Substitutions in a minibinder against a Haloactinopolyspora alba protein

The target was the pyridoxamine 5'-phosphate oxidase N-terminal domain-containing protein from Haloactinopolyspora alba.

Target sequence: MIPVSYVLEGSDLILATATRSRTMANVRATGRARVAIGSTDDVVMIDGQVAVVPVADMDPDTADAYAVVSHDPRVMPGFEYLRLAPSRIQVWNGFHEFGGRTVMADSQWLSRPVD

Starting minibinder: SVEEYEVISNLDFKGSKVRVELLIKLEGDKLTVEVLDVTSDSGANMAEFLKKLQELLKIVNEGGLTSAEQVKETVKNYFKEQGIKILSIKLKKN

Predicted structure:
């Protein structure tokens, strides 16, 4: 499980990956992604639909925010942004919590987390 | 005509194994470099590494380099200067 750098734009996660990477090929083929956020003790797994956002089309304020937490695709040839719209979110609190807790399913926040 | 090369680097960055694949396009006297892929066995320090890789891309694209070997040597020297351990580095013509 590998943490990724991201910023929020509304309810969407903005990420970046290399245009010719295997990750990008999978995104283009499926329109979906699963990302892990956080540490080994507190992990959030997010599944959802993903769209590629060309560098020229990204909101400048969002691109600025992304460049603070990672690299800047606007000046680094070979990268594009990804917009992930969450449909399922699971939360783990350390190694002693098997299976995690689902806090979003079908793009809807749950009023009570489920296992 | 366009000539393409790849610089493939396998690195150890702060205990993480990182693989970087760079694409070099040489069209007459114009040389450009872009990232094809960056992968790692750990996400730890990847934001820091990507900021360094961004600096490297600026150096190689703005440096007036005219050959793939010059790019490879520049990449190698940059990683050494940054204290990034090079496990292997290879220039490959496509």

All structures and binding effects here were computed rather than measured.

For L36G+A44I, the model expected binding to rise. Binder Leu36, on the third strand, had rested against target Arg20. Glycine instead made a backbone hydrogen bond with target Ser21, while binder Leu23 reached Arg20 and binder Ala47 met target Ser70. Removing the side chain may have let the strand sit closer. Loop position 44 had no stable contact either way, though its share cannot be separated. This variant became the running best.

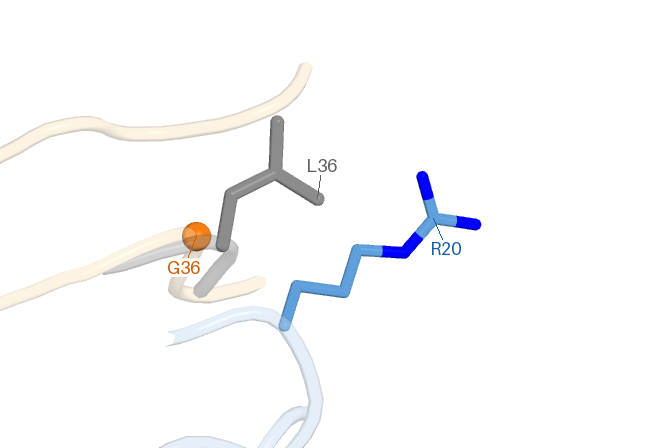
L36G beside target Arg20, with the old side chain in gray, the new one in orange and the target in blue. Throughout, dashed lines are the polar contacts of just the one model drawn; the text counts only contacts that most of the models share.

The predicted effect of E34Q+D37W+L53F on affinity was strongly detrimental. Binder Glu34 had paired with target Arg20 and touched Pro77, binder Asp37 had met target Ser21, and Leu53 on the binder's first helix had lain against target Met76. The variant could not be placed reliably. Two new aromatic rings may have crowded the interface, but no single cause could be assigned.

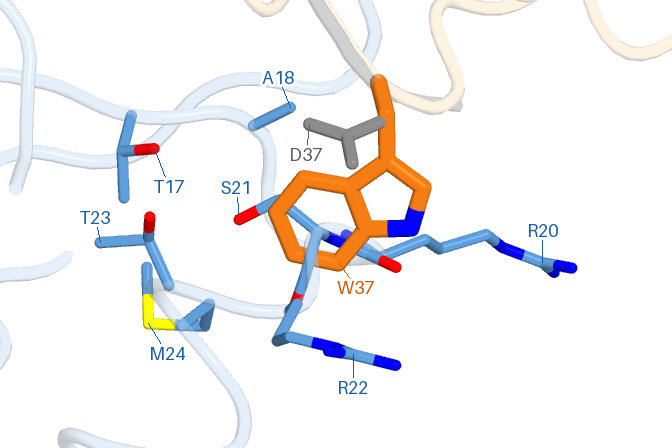
D37W near target Arg20, Ser21 and Arg22, overlaid on the earlier pose.

Taken together, I24V+G36L+L57M appeared to disfavor predicted binding. Restored binder Leu36 touched target Arg20 again, but the backbone bond to Ser21 disappeared, as did the contacts of binder Leu23 and Ala47. Binder Met57 lay against target Met76 as leucine had, and position 24 stayed out of contact. The reversal suggested that glycine had contributed to the earlier gain.

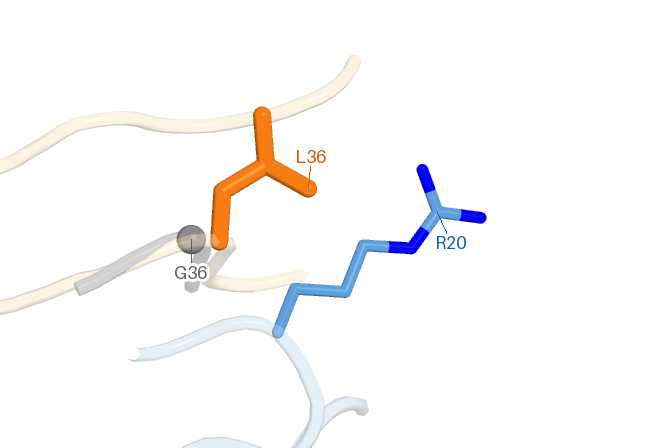
G36L beside target Arg20.

For K51D+Q54K+L57W, the model expected binding to fall sharply and found no convincing complex. Binder Lys51 had hydrogen-bonded to the backbone of target Ala67 and Ser70, binder Gln54 to that of target Asp72, and binder Leu57 had touched target Met76. Lysine can donate hydrogen bonds to backbone carbonyls, whereas the shorter, negative aspartate cannot. That was one plausible cost among three simultaneous changes to the helix.

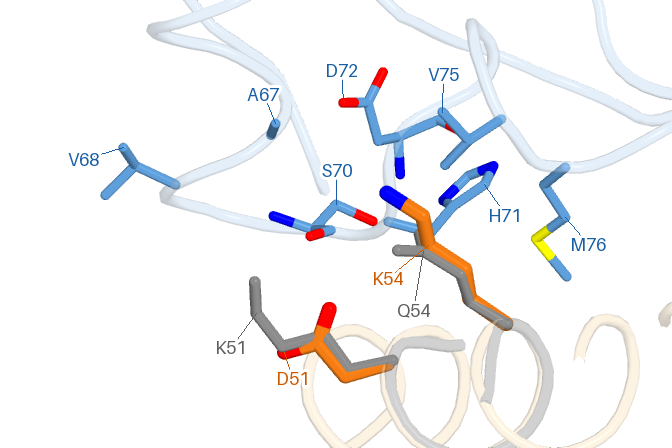
Q54K and K51D near target Ala67, Ser70 and Asp72, overlaid on the earlier pose.

The computed effect of L50I on affinity was severely detrimental. Binder Leu50 had sat against target His71, and with isoleucine the binding mode became uncertain. The two are equally large and similarly hydrophobic, but isoleucine branches next to the backbone and suits helices less well. This position therefore seemed sensitive to shape.

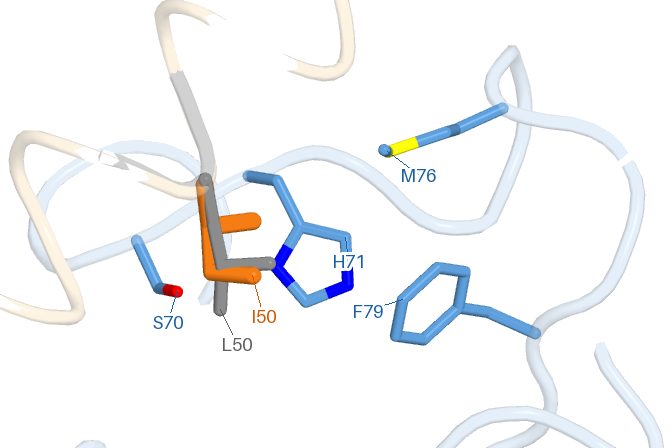
L50I near target His71 and Phe79, overlaid on the earlier pose.

As a set, E34S+L57Y+K92E appeared to favor binding in the prediction. Binder Tyr57 covered target Met76 and Pro77, where leucine had reached only Met76, and aromatic rings generally sit well against both methionine and proline. Binder Ser34 gave up glutamate's contacts, but binder Glu6 took over the salt bridge to target Arg20. Position 92 touched nothing steadily.

Elsewhere, binder Val35 gained target Met76 and binder Leu50 gained target Phe79. The backbone bonds from binder Val35 and Gly36 were lost, along with binder Gln54's packing against target Asp72. Broader nonpolar contact may have outweighed these losses. All three substitutions entered the running best.

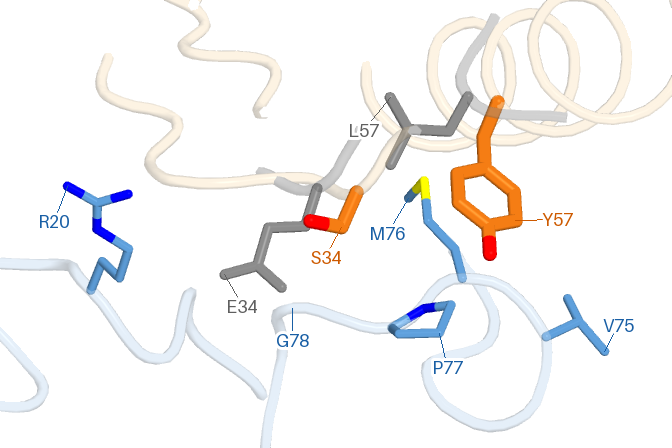
L57Y and E34S with target Arg20, Met76 and Pro77.

For V35K+D37N, the model expected binding to drop steeply. Binder Val35 had nestled against target Met76 and Phe79, and binder Asp37 against target Ser21. No dependable arrangement emerged for the variant. Putting a charge on that hydrophobic patch seemed the likelier problem, although losing aspartate's charge could also have mattered.

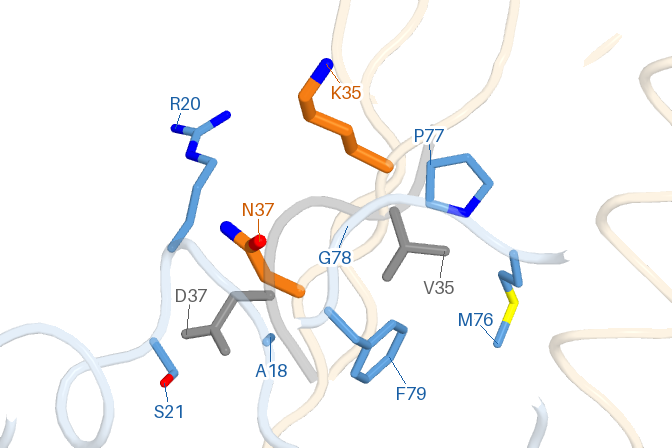
V35K and D37N near target Ser21, Met76 and Phe79, overlaid on the earlier pose.

The predicted effect of A47S+K51Y on affinity was heavily detrimental. Binder Ser47 kept alanine's contact with target Ser70. Binder Tyr51, however, only grazed Ser70, where lysine had bonded to the backbone of target Ala67, Val68 and Ser70. A flexible chain ending in an ammonium group can serve several carbonyls at the end of a helix, and a rigid ring probably could not replace it.

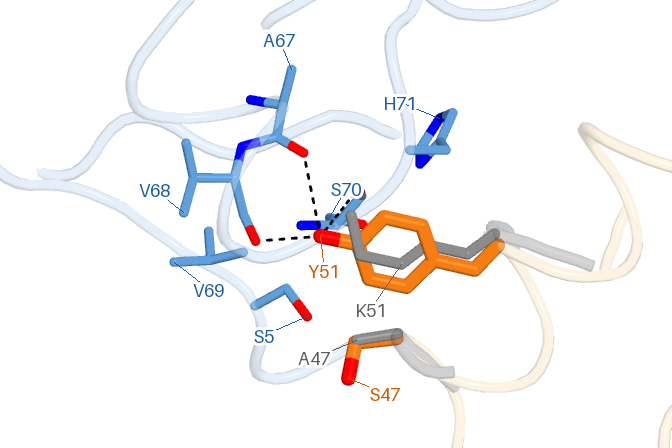
K51Y and A47S with target Ala67, Val68 and Ser70.

Taken together, E21D+I44F appeared neutral for predicted binding. Binder position 21 lost a marginal contact with target Arg20, while binder Phe44, unlike isoleucine, reached target Gly38, Ser39 and Thr40. That extra contact brought no net benefit, and the running best was unchanged.

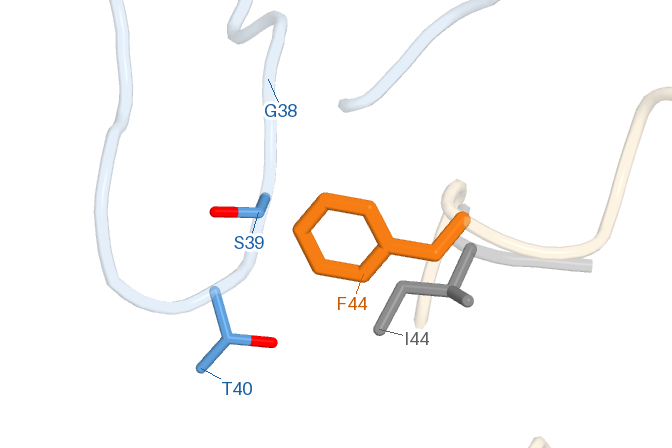
I44F beside target Gly38, Ser39 and Thr40.

For N61M, the model expected binding to rise substantially. Neither side chain at this position on the binder's first helix made lasting contact with the target. Yet binder Ser34 now touched target Pro77, binder Val35 recovered its backbone bond to Pro77, and binder Gln54 settled against target Asp72 again. Methionine favors helices more than asparagine does and may have steadied the fold, but the contacts did not establish a mechanism. This variant became the running best.

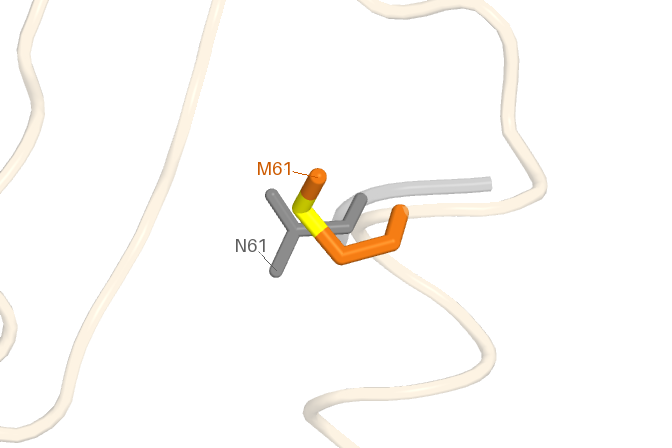
N61M, with no target residue close enough to draw.

The computed effect of E21K+S34Y+G36A on affinity was strongly detrimental. Binder Tyr34 kept the contact with target Pro77 and added packing and a hydrogen bond to Arg20. Binder Ala36 brushed target Ser21 as well as Ala18 and Arg20, which glycine had already skimmed. Binder Lys21 lost glutamate's faint contact with Arg20, and binder Glu6 lost its salt bridge. Added bulk and positive charge around the arginine may have been unfavorable despite the new bond.

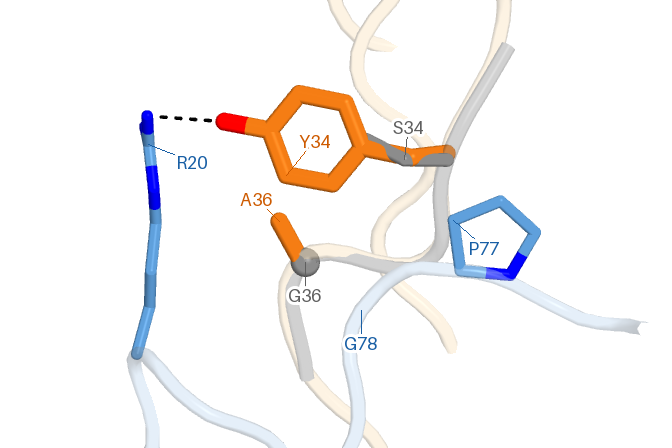
S34Y and G36A with target Arg20, Pro77 and Gly78.

Taken on its own, E6R appeared to leave predicted binding about the same. Binder Glu6, on the first strand, had formed a salt bridge with target Arg20, and arginine made no stable contact. The bridge thus seemed dispensable, and its loss probably did not explain the previous variant's drop. The running best kept Glu6.

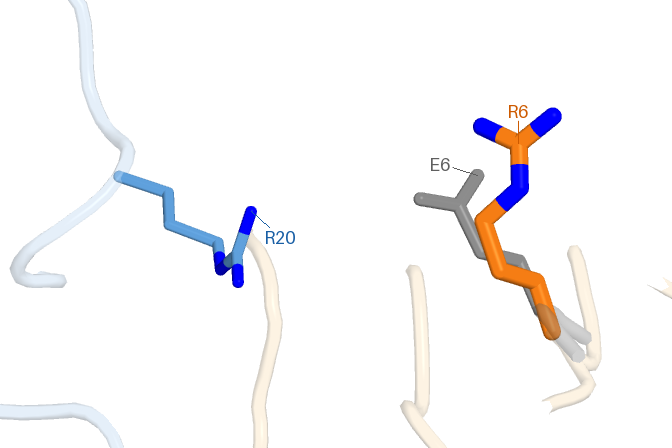
E6R near target Arg20.

For L23R+G36S, the model expected binding to fall. Binder Arg23 still lay against target Arg20, as leucine had, but now brought two positive charges together. Binder Ser36 added only a glancing contact with target Ser21, and binder Gln54 stopped packing against target Asp72. Repulsion, crowding at position 36, or both could have been responsible.

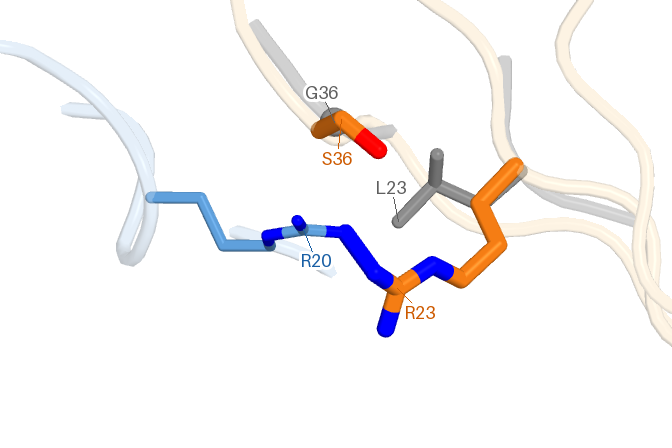
G36S and L23R beside target Arg20.

The predicted effect of E6V+L50Q on affinity was markedly detrimental. Binder Val6 lost the bridge to target Arg20, while binder Gln50 kept target His71 but lost Phe79. Since E6R had removed the same bridge harmlessly, the likelier cause was a polar amide replacing leucine beside two aromatic rings.

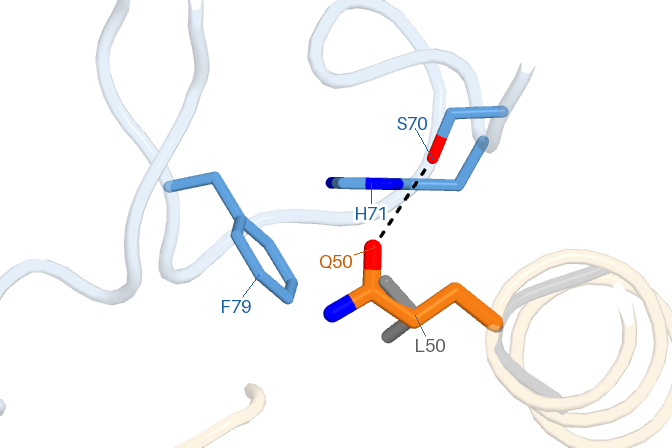
L50Q with target Ser70, His71 and Phe79.

In combination, L50A+K51E appeared to weaken predicted binding greatly, and no trustworthy complex was obtained. Alanine was probably too short to bridge target His71 and Phe79 as binder Leu50 had. Glutamate could not donate the hydrogen bonds that binder Lys51 had made to the target backbone.

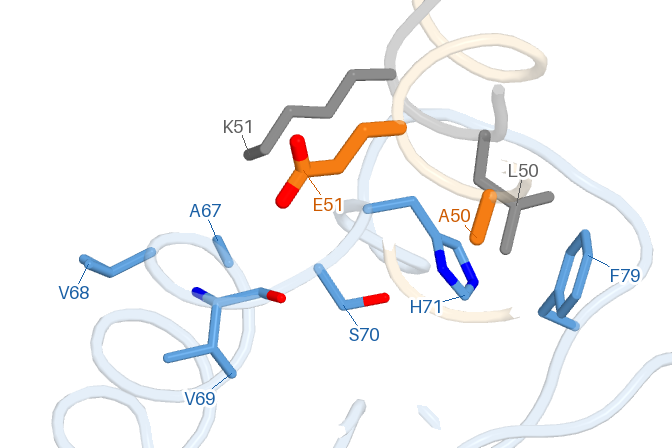
K51E and L50A with target Ala67, Ser70, His71 and Phe79.

For L50K+K51D, the model expected binding to fall a long way, again with no reliable placement. The same two sets of contacts were at stake. A lysine at binder position 50 evidently did not make up for losing the one at 51, perhaps because it put a charge where target His71 and Phe79 had met a nonpolar side chain.

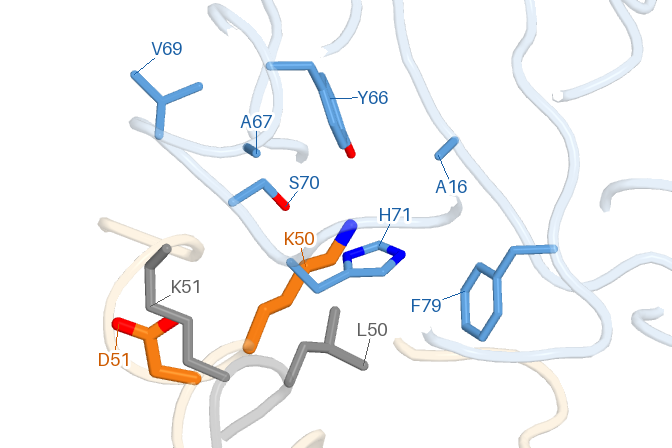
L50K and K51D with target Ala67, Ser70, His71 and Phe79.

The computed effect of L23D+Q54V on affinity was severely detrimental. Binder Leu23 had rested on target Arg20, and binder Gln54 had bonded to the backbone of target Asp72 while touching Val75 and Met76. The variant's position on the target was unresolved. Valine lacks glutamine's reach and amide, and aspartate tends to destabilize strands, so either could have outweighed any attraction to Arg20.

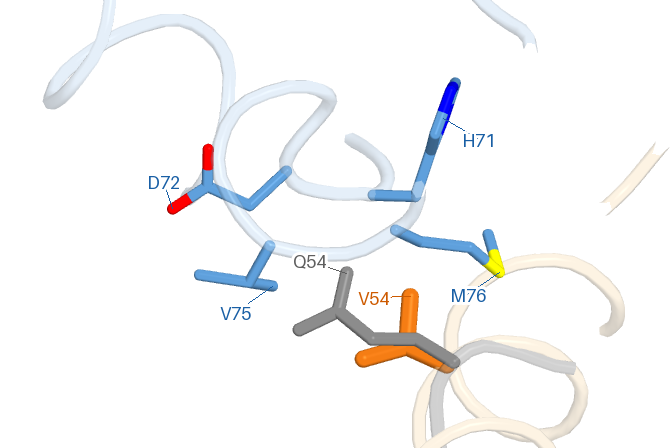
Q54V near target Asp72, Val75 and Met76, overlaid on the earlier pose.

The best design overall carried E34S+L36G+A44I+L57Y+N61M+K92E. It was predicted to bind far better than the starting design, with a confidently modelled interface.

Final minibinder: SVEEYEVISNLDFKGSKVRVELLIKLEGDKLTVSVGDVTSDSGINMAEFLKKLQELYKIVMEGGLTSAEQVKETVKNYFKEQGIKILSIKLEKN

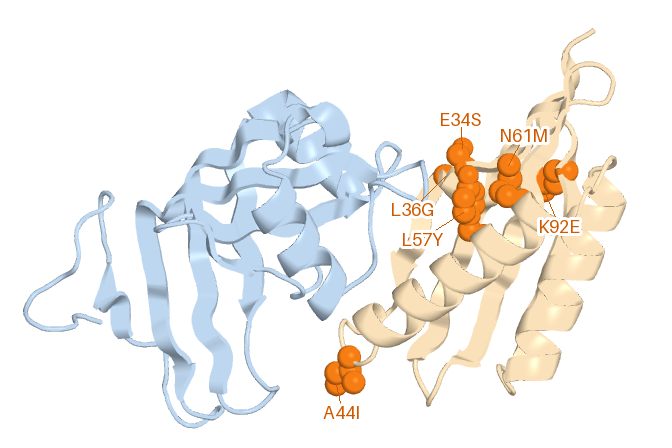
The final complex, with the target in pale blue, the binder in pale orange and the changed side chains as orange spheres.

For this target, the predictions favored nonpolar cover over His71, Met76, Pro77 and Phe79, supplied by binder Val35, Leu50, Leu53 and Tyr57. Leu50 was the clearest requirement, since even isoleucine alone was poorly tolerated. They also favored long hydrogen-bond donors facing the target backbone: binder Lys51 for Ala67, Val68 and Ser70, and binder Gln54 for Asp72. Those two were only changed alongside other residues, so their individual importance is inferred. Binder Val35 added a backbone bond to target Pro77, and Met61 helped without touching the target.

Around target Arg20 and Ser21, the preferred binder had small Ser34 and Gly36 and kept Leu23 and Asp37, while the Glu6 salt bridge was optional. The predictions argued against side chains at binder position 36, charges at 23, 35 or 50, and acidic or aromatic replacements for Lys51. Additional contacts, such as those of binder Tyr34 or Phe44, were no guarantee of better predicted binding.